Interviewer: A glutamine sits in a loop just beyond a helix of our target, a YppF family protein from Bacillales, and its amide can both donate and accept hydrogen bonds. The binder facing it is a nanobody, and both chains are numbered sequentially, with no antibody scheme.

The target, possibly one domain of the protein: MNLEKLISQFIETKNRQPENADELLDFLQRSYLTGQVTLSQYQSLFRVLQDRGAKKPDYFNDETKTETMKA

The starting nanobody: QVQLQESGGGLVQPGGSLRLSCAASGSISTFLYMGWYRQDPGKGRELVALIFRSGGTNYAGSVKGRFTISRDNAKNTVYLEMSSLKPEDTAVYYCNATDLGSSSPFERFWGQGTQVTVSS

A model of the two together, with the target as the first chain:
């Protein structure tokens, strides 16, 4: 599964283009939870969308995720 | 920075055909997808058709079998072939190009629109 296919599936489901990367991330997460995409596809697409859809402070992203995963 | 210019709109009888063109001021081969939207006065914008960089397409259910989207990368132009036109196809048609930005959500570029009127 690639980004074009994910967007195409979004359009077929929602009858509109995604407004932003957050909507597409939500759709991707639901697709993973319902078994429509593999873990590998989910992780690859999540990274692409997160990097382009997020304007978060760089100094907190990896530390927050690392702290959470370490727990 | 990319500019899009639609052309080919006009007045046509029901059952008629039109070809819309969307010429870009730069290369279209790098956009994630391009497509067409339409809008009646006072209403929201409706997706009509999309074409992806790979050539895959999506169509609104209301136009499937009647409209065909295509592109010519050498001419930096996307086309919408419309056939079996109905009065409900009357709208301003907008060209759109969409890509992923380097540090922001989707980058979208819109044309100014071209009027299509289907009437006796």
């Amino acid at each position: 599964m690639n980004l074009e296919k994910l967007i195409s599936q979004f359009i077929e489901t929602k009858n509109r283009q995604p407004e932003n990367a957050d909507e597409l991330l939500d759709f991707l997460q639901r697709s993973y939870l319902t078994g429509q995409v593999t873990l590998s596809q989910y992780q690859s697409l999540f990274r692409v969308l997160q990097d382009r859809g997020a304007k978060k402070p760089d100094y907190f992203n990896d530390e927050t995720k690392t702290e959470t995963m370490k727990a | 920075q990319v500019q899009l210019q639609e052309s080919g709109g006009g007045l046509v009888q029901p059952g008629g055909s039109l070809r819309l063109s969307c010429a870009a001021s730069g290369s279209i081969s790098t956009f994630l997808y391009m497509g067409w939207y339409r809008q009646d006065p006072g209403k929201g914008r409706e997706l009509v058709a999309l074409i992806f960089r790979s050539g895959g397409t999506n169509y609104a259910g209301s136009v499937k079998g009647r409209f065909t989207i295509s592109r010519d990368n050498a001419k930096n132009t996307v086309y919408l072939e419309m056939s079996s036109l109905k009065p409900e196809d009357t709208a301003v048609y907008y060209c759109n190009a969409t890509d992923l930005g380097s540090s922001s959500p989707f980058e979208r570029f819109w044309g100014q629109g071209t009027q299509v009127t289907v009437s006796s």

How do they meet?

Designer: Every structure and binding effect here is inferred by computation, and none is observed. That glutamine, Gln17, hydrogen-bonds to the nanobody's Tyr33, Tyr37 and Arg108. The CDR2 loop lies along the target helix bearing Glu4, Ile7, Ser8 and Ile11, while CDR3 reaches the target's Pro18 to Asn20 loop and Arg52. Each step mutates the incumbent, the best design so far, and is compared with it.

Interviewer: The first step pairs Leu32Met in CDR1 with Phe106Leu in CDR3. What happens?

Designer: The predicted effect is negative. Leu32 rests against the target's Leu3 and Ile7, and Phe106 spreads over its Pro18, Glu19, Asn20 and Leu24. A flexible methionine and a smaller leucine may fill those spaces less well, but the variant cannot be placed reliably, so its contacts are unknown.

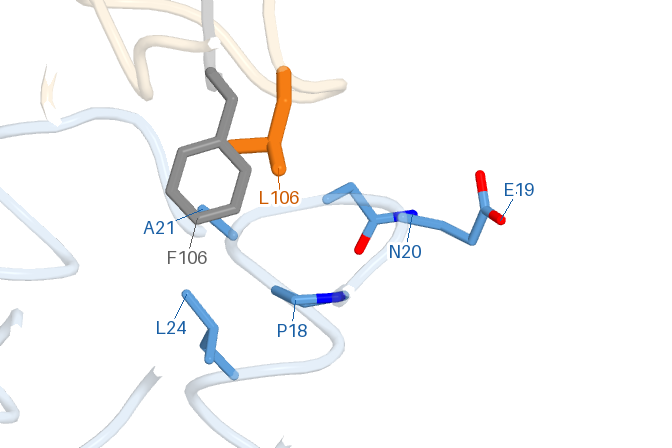
Phe106Leu beside target residues Pro18 to Ala21 and Leu24, with the old side chain gray, the new one orange and the target's residues blue. These views use one predicted model apiece and draw its polar contacts as dashes; some don't hold up in repeat predictions, and the text doesn't count them.

Interviewer: What about Ser102Ile, in CDR3?

Designer: It has a negative predicted effect. Serine only grazes the target's Asp51, and isoleucine only grazes its Arg52. The contacts explain little, though leaving a greasy side chain exposed could carry a cost.

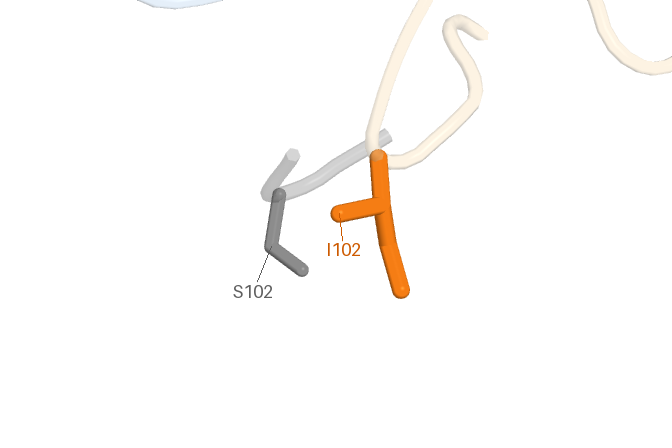
Ser102Ile, with no target residue near enough to draw.

Interviewer: And Gly101Arg together with Phe106Leu?

Designer: The prediction is negative, with no dependable pose. The nanobody's Gly101 brushes the target's Arg52, so an arginine there might bring like charges together. The Phe106 ring is also gone, and either loss of fit could be responsible.

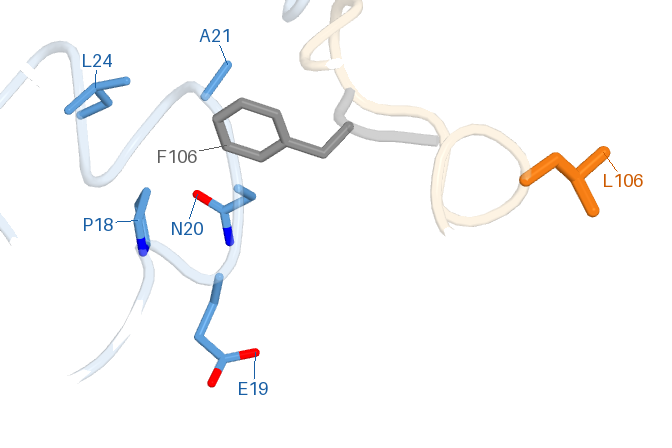
Phe106Leu laid onto the earlier design's pose, with the target's Pro18 to Ala21 and Leu24.

Interviewer: How does Leu32Lys fare with Phe52Tyr, in CDR2?

Designer: Here the predicted effect is strongly negative. The nanobody's Phe52 lies across the target's Glu4, Ile7 and Ser8, and Leu32 shares Ile7 with it. Adding a charge and a hydroxyl around that hydrophobic residue plausibly spoils the patch, although the variant's position is too uncertain to show it.

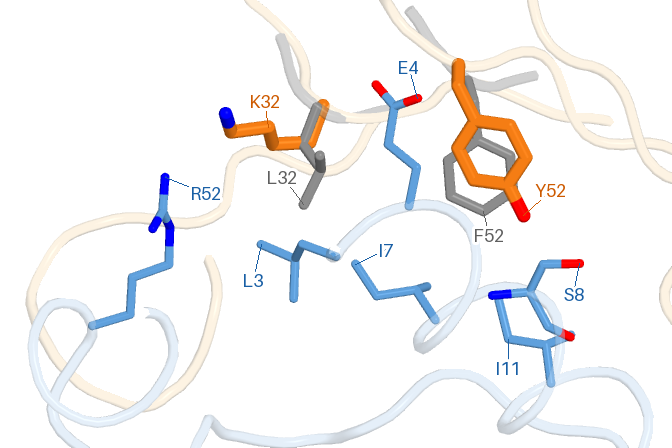
Phe52Tyr and Leu32Lys near the target's Leu3, Glu4, Ile7, Ser8, Ile11 and Arg52.

Interviewer: Next come Ser54Asn and Asn58Val, both in CDR2.

Designer: Their predicted effect is negative. Ser54 hydrogen-bonds to the target's Glu4 through backbone and side chain, while Asn58 bonds to its Ser8 and leans on Ile11. No trustworthy pose emerges. Valine cannot form a side-chain hydrogen bond, and asparagine may be too long to stand in for serine.

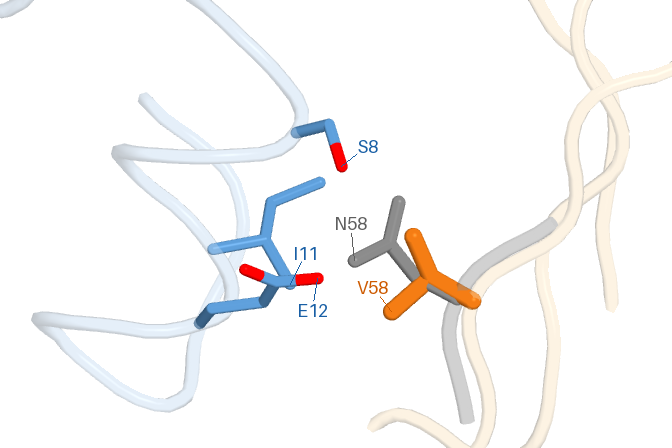
Asn58Val with the target's Ser8, Ile11 and Glu12.

Interviewer: What does Arg53Thr do alongside Phe106Leu?

Designer: The pair comes out negative in the prediction, and its placement is unresolved. The nanobody's Arg53 bonds to the target's Glu4 through its backbone, which threonine could in principle do too. Every variant with Phe106Leu so far has lost ground, which casts suspicion on it without isolating it.

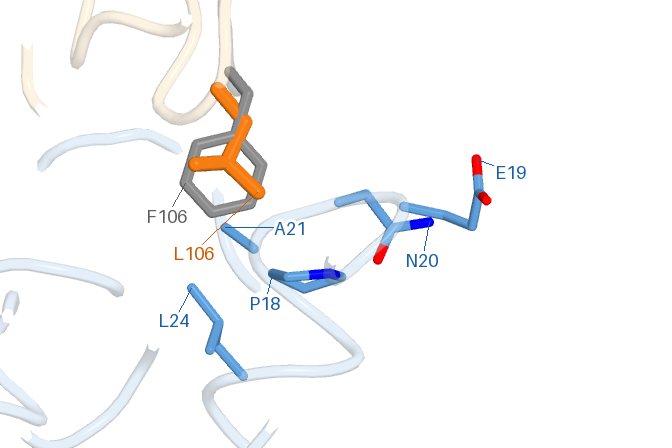
Phe106Leu next to the target's Pro18, Glu19, Asn20, Ala21 and Leu24.

Interviewer: Suppose we combine Phe52Ala and Arg108Glu.

Designer: That gives a large negative predicted effect. Alanine strips the ring from the target helix. Arg108, in CDR3, bonds to the target's Gln17 and the backbone of Pro18, and glutamate cannot donate to a backbone carbonyl. Both losses could matter, but there is no credible pose to inspect.

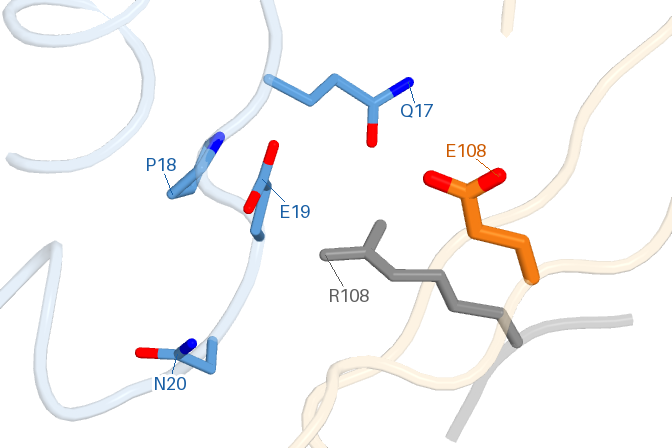
Arg108Glu facing the target's Gln17, Pro18, Glu19 and Asn20.

Interviewer: And Tyr33Thr with Phe52Gly?

Designer: The predicted effect is sharply negative. Tyr33, in CDR1, touches the target's Ile7 and hydrogen-bonds to Gln17. Threonine is probably too short for that, and glycine leaves nothing in place of Phe52. The variant has no well-defined position, but losing both rings would presumably uncover Ile7.

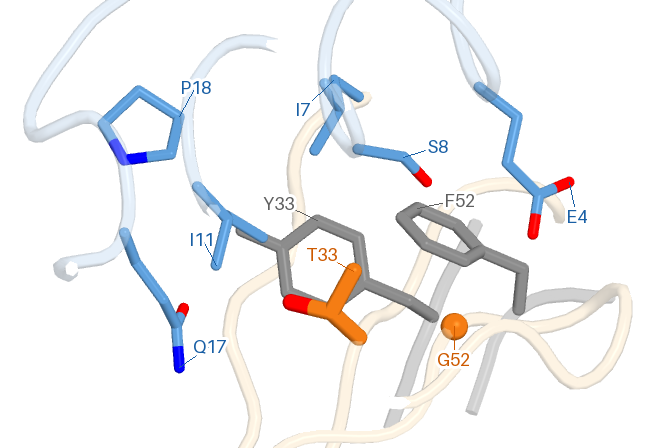
Tyr33Thr and Phe52Gly with the target's Glu4, Ile7, Ser8, Ile11, Gln17 and Pro18.

Interviewer: What about Gly56Arg, in CDR2?

Designer: Its predicted effect is positive, and it becomes the incumbent. Glycine makes no lasting contact, whereas arginine lies against the target's Lys5. Both are positively charged, so the benefit probably comes from their long hydrocarbon stems meeting. The nanobody's Asn58 also gains hydrogen bonds to the target's Glu12 and Ser8 backbone.

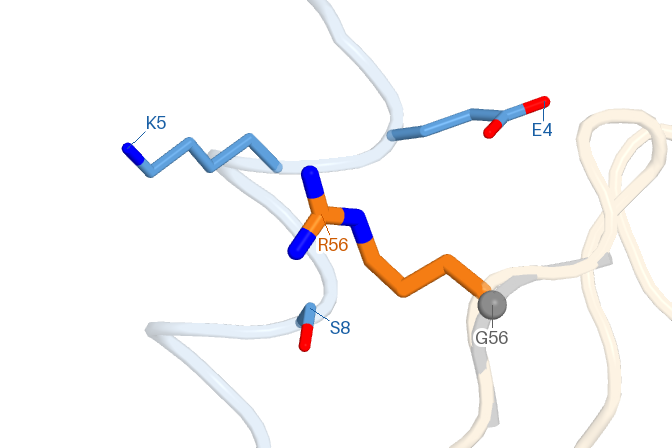
Gly56Arg beside the target's Glu4, Lys5 and Ser8.

Interviewer: Then Arg56Ser with Ser104Gly, in CDR3?

Designer: Negative, by the prediction. Ser56 gives up the target's Lys5 and merely skims Glu4, and the nanobody's Asn58 loses Ile11 and Glu12. Ser104 lightly touches the target's Asn20, Ala21, Arg52 and Gly53, while glycine keeps only Asn20. Phe106 gains a backbone bond to the target's Glu19, apparently too little to compensate.

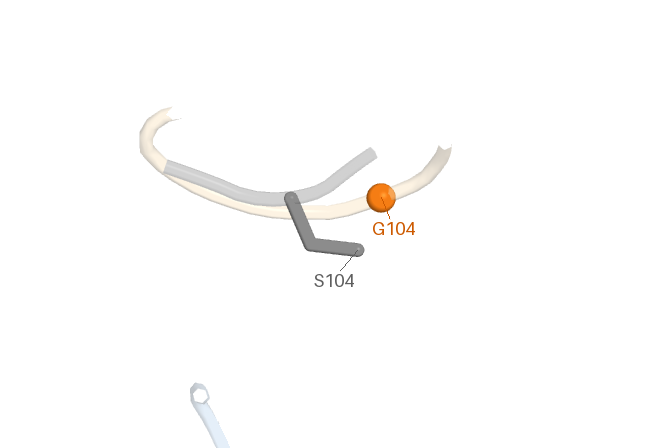
Ser104Gly with the old binder laid onto the new pose and no target residue close enough to draw.

Interviewer: How about Leu50Phe and Phe52Asn, in CDR2?

Designer: The predicted effect is heavily negative, and the pose is in doubt. Leu50 sits against the target's Ile11, where a ring may be too bulky. Asparagine at 52 would offer a small polar group to the target's Ile7, a likely mismatch.

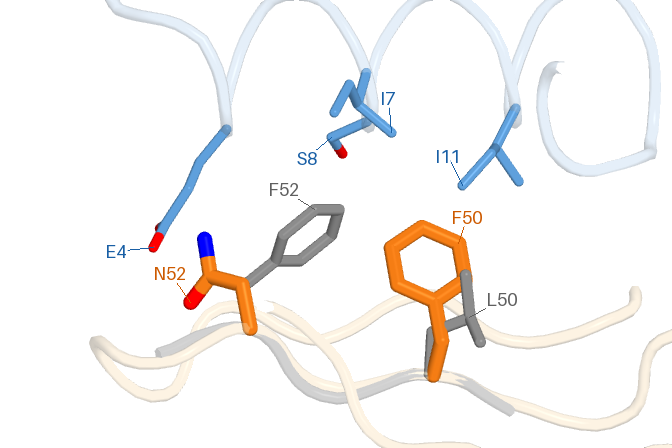
Phe52Asn and Leu50Phe laid onto the earlier design's pose, with the target's Glu4, Ile7, Ser8 and Ile11.

Interviewer: Now take Ser102Tyr and Ser103Asp.

Designer: The predicted effect is neutral, so the incumbent stays. Position 102 trades a faint contact with the target's Asp51 for one with Arg52. Asp103 loses serine's slight touch on that arginine and forms no steady salt bridge. Both positions seem to lie at the fringe of the interface.

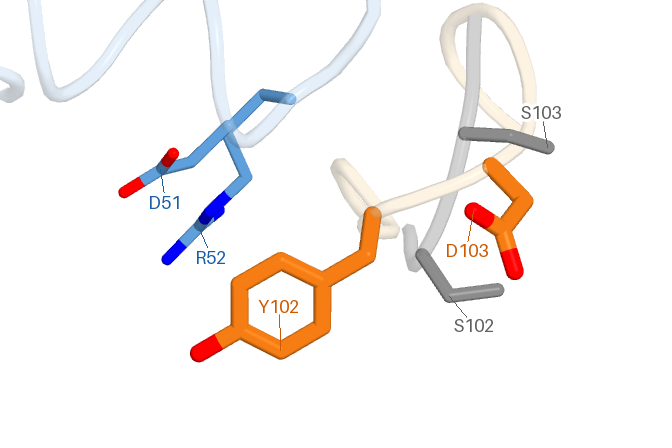
Ser102Tyr and Ser103Asp near the target's Asp51 and Arg52.

Interviewer: What follows from Arg53Tyr with Leu100Phe, in CDR3?

Designer: Essentially no predicted change, and neither is kept. In the incumbent, Leu100 rests only on the target's Arg52; phenylalanine adds Leu3, Leu49 and a backbone bond to Arg52. The nanobody's Leu32, Thr98 and Phe106 gain contacts too. However, Tyr53 loses the backbone bond to the target's Glu4, so gains and losses may cancel.

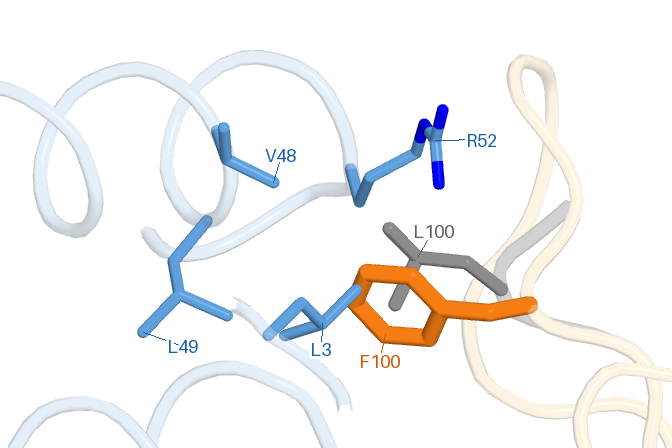
Leu100Phe among the target's Leu3, Val48, Leu49 and Arg52.

Interviewer: And Arg56Ser with Ser104Ala?

Designer: This step has a negative predicted effect. Neither new residue holds a steady contact, so the target's Lys5 loses its partner and the light touches of Ser104 disappear. Given Gly56Arg on its own, removing the arginine is the likelier cause.

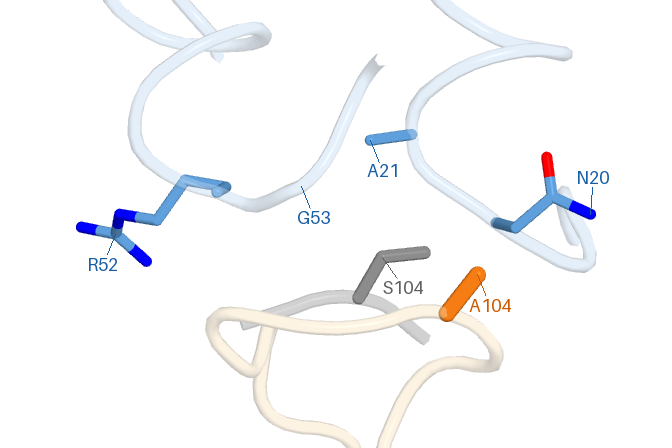
Ser104Ala with the target's Asn20, Ala21, Arg52 and Gly53.

Interviewer: What if Leu100Phe comes with Arg108Asn?

Designer: Then the predicted effect is positive, and both enter the incumbent. Phe100 reaches the target's Leu3 and adds a backbone bond to Arg52. The shorter Asn108 gives up Pro18 but still bonds to the target's Gln17, as Thr98 now does. The nanobody's Arg53 loses its Glu4 bond here too, so that loss alone cannot explain the earlier tie. The ring may fill its hydrophobic corner better, though the credit belongs to the pair.

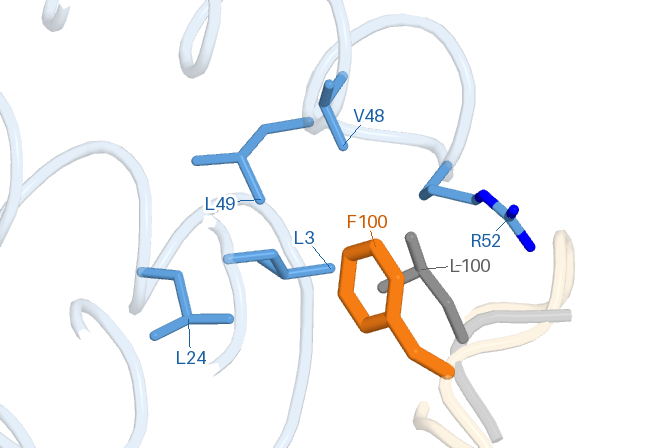
Leu100Phe with the target's Leu3, Leu24, Val48, Leu49 and Arg52.

Interviewer: How do Ser104Gly and Pro105Leu fare?

Designer: They have a positive predicted effect and are carried forward. Ser104 by now just brushes the target's Asn20, but Gly104 makes backbone-to-backbone hydrogen bonds with its Ala21 and Arg52. Leu105, like proline, hardly meets the target's Glu19 and Asn20. The nanobody's Phe100 gains Ala21, and Leu32 and Phe106 gain Ile7, while a few contacts lapse, including Tyr33 with Ile7. Glycine formed no such bonds earlier beside proline, so I infer that the loop needs the added freedom, or the intervening mutations, to settle.

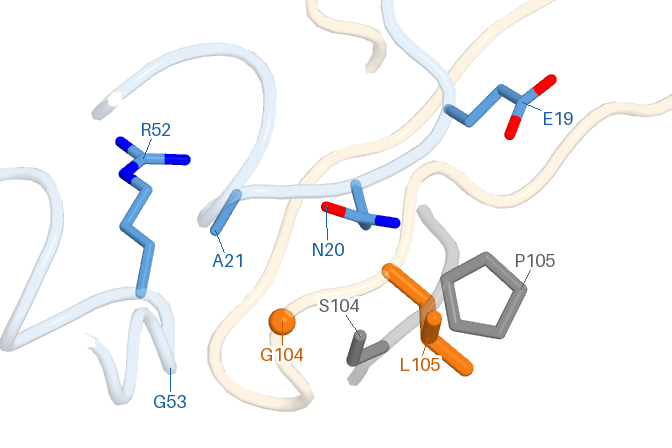
Ser104Gly and Pro105Leu near the target's Glu19, Asn20, Ala21, Arg52 and Gly53.

Interviewer: What about Phe52Lys with Asn58Thr?

Designer: The predicted effect is negative by a wide margin, with no reliable placement. Lysine would put a charge where the ring covers the target's Ile7. Threonine may fall short of the bonds Asn58 makes to the side chain and backbone of the target's Ser8.

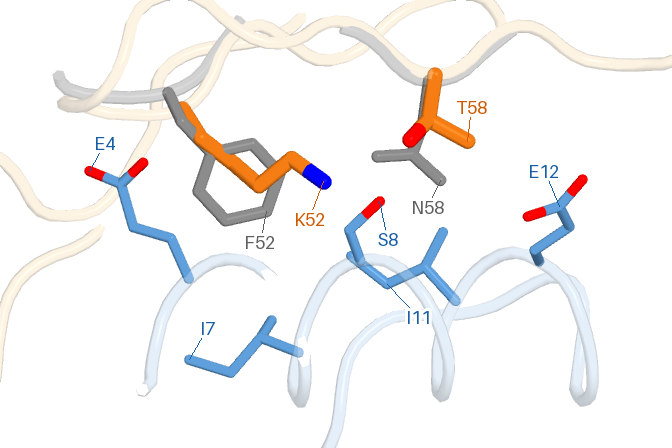
Phe52Lys and Asn58Thr laid onto the earlier design's pose, with the target's Glu4, Ile7, Ser8, Ile11 and Glu12.

Interviewer: And Ser54Tyr with Asn108Gln?

Designer: For that pair the prediction is negative. Tyr54 keeps the backbone bond to the target's Glu4 but swaps serine's side-chain bond for simple contact. Gln108 still bonds to the target's Gln17. Meanwhile the nanobody's Phe100 loses Ala21, Leu49 and its backbone bond to Arg52, suggesting that the larger side chains shift the fit.

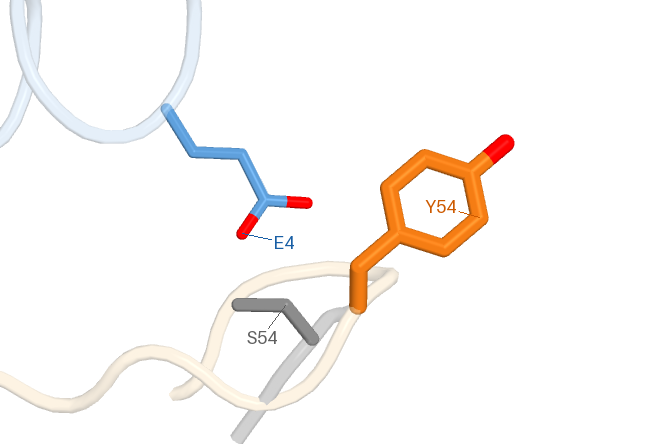
Ser54Tyr beside the target's Glu4.

Interviewer: What does Leu50Ile do?

Designer: Its predicted effect is negligible, and the incumbent stands. Isoleucine meets the target's Ile11 as leucine does, and the nanobody's Tyr33 regains Ile7. An aliphatic side chain of this size appears sufficient, whichever way it branches.

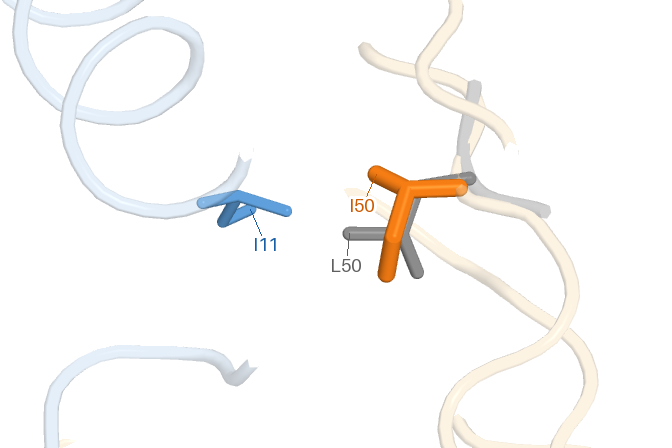
Leu50Ile against the target's Ile11.

Interviewer: Which design comes out best overall?

Designer: The one carrying Gly56Arg, Leu100Phe, Ser104Gly, Pro105Leu and Arg108Asn. Its predicted binding is far better than that of the start, and its interface is modelled with confidence.

Its sequence: QVQLQESGGGLVQPGGSLRLSCAASGSISTFLYMGWYRQDPGKGRELVALIFRSGRTNYAGSVKGRFTISRDNAKNTVYLEMSSLKPEDTAVYYCNATDFGSSGLFENFWGQGTQVTVSS

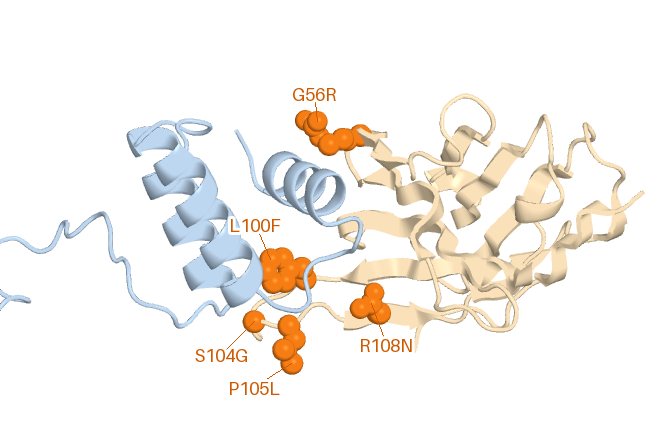
The whole final complex, with the target pale blue, the binder pale orange and side chains that differ from the start as orange spheres.

Interviewer: So what does this target want from a binder?

Designer: The predictions favor hydrophobic cover for its Ile7 and Ile11, supplied by the nanobody's Leu32, Phe52, Phe106 and a leucine or isoleucine at 50. Every strongly negative step replaces Phe52, though always with another mutation. Along the same helix, they favor a small hydroxyl at 54 for the target's Glu4, a long arginine at 56 for Lys5, and an amide at 58 for Ser8.

The target's Gln17 is best served by hydrogen-bonding partners, here Tyr33, Thr98 and Asn108. In CDR3, the predictions favor a ring at 100 among the target's Leu3, Ala21, Leu49 and Arg52, and glycine at 104 with leucine at 105, so that backbone can meet backbone. They argue against charged or polar replacements around Ile7, shrinking Phe52 or Phe106, and trimming Arg56, while extra bulk at the nanobody's position 102 brings no predicted gain.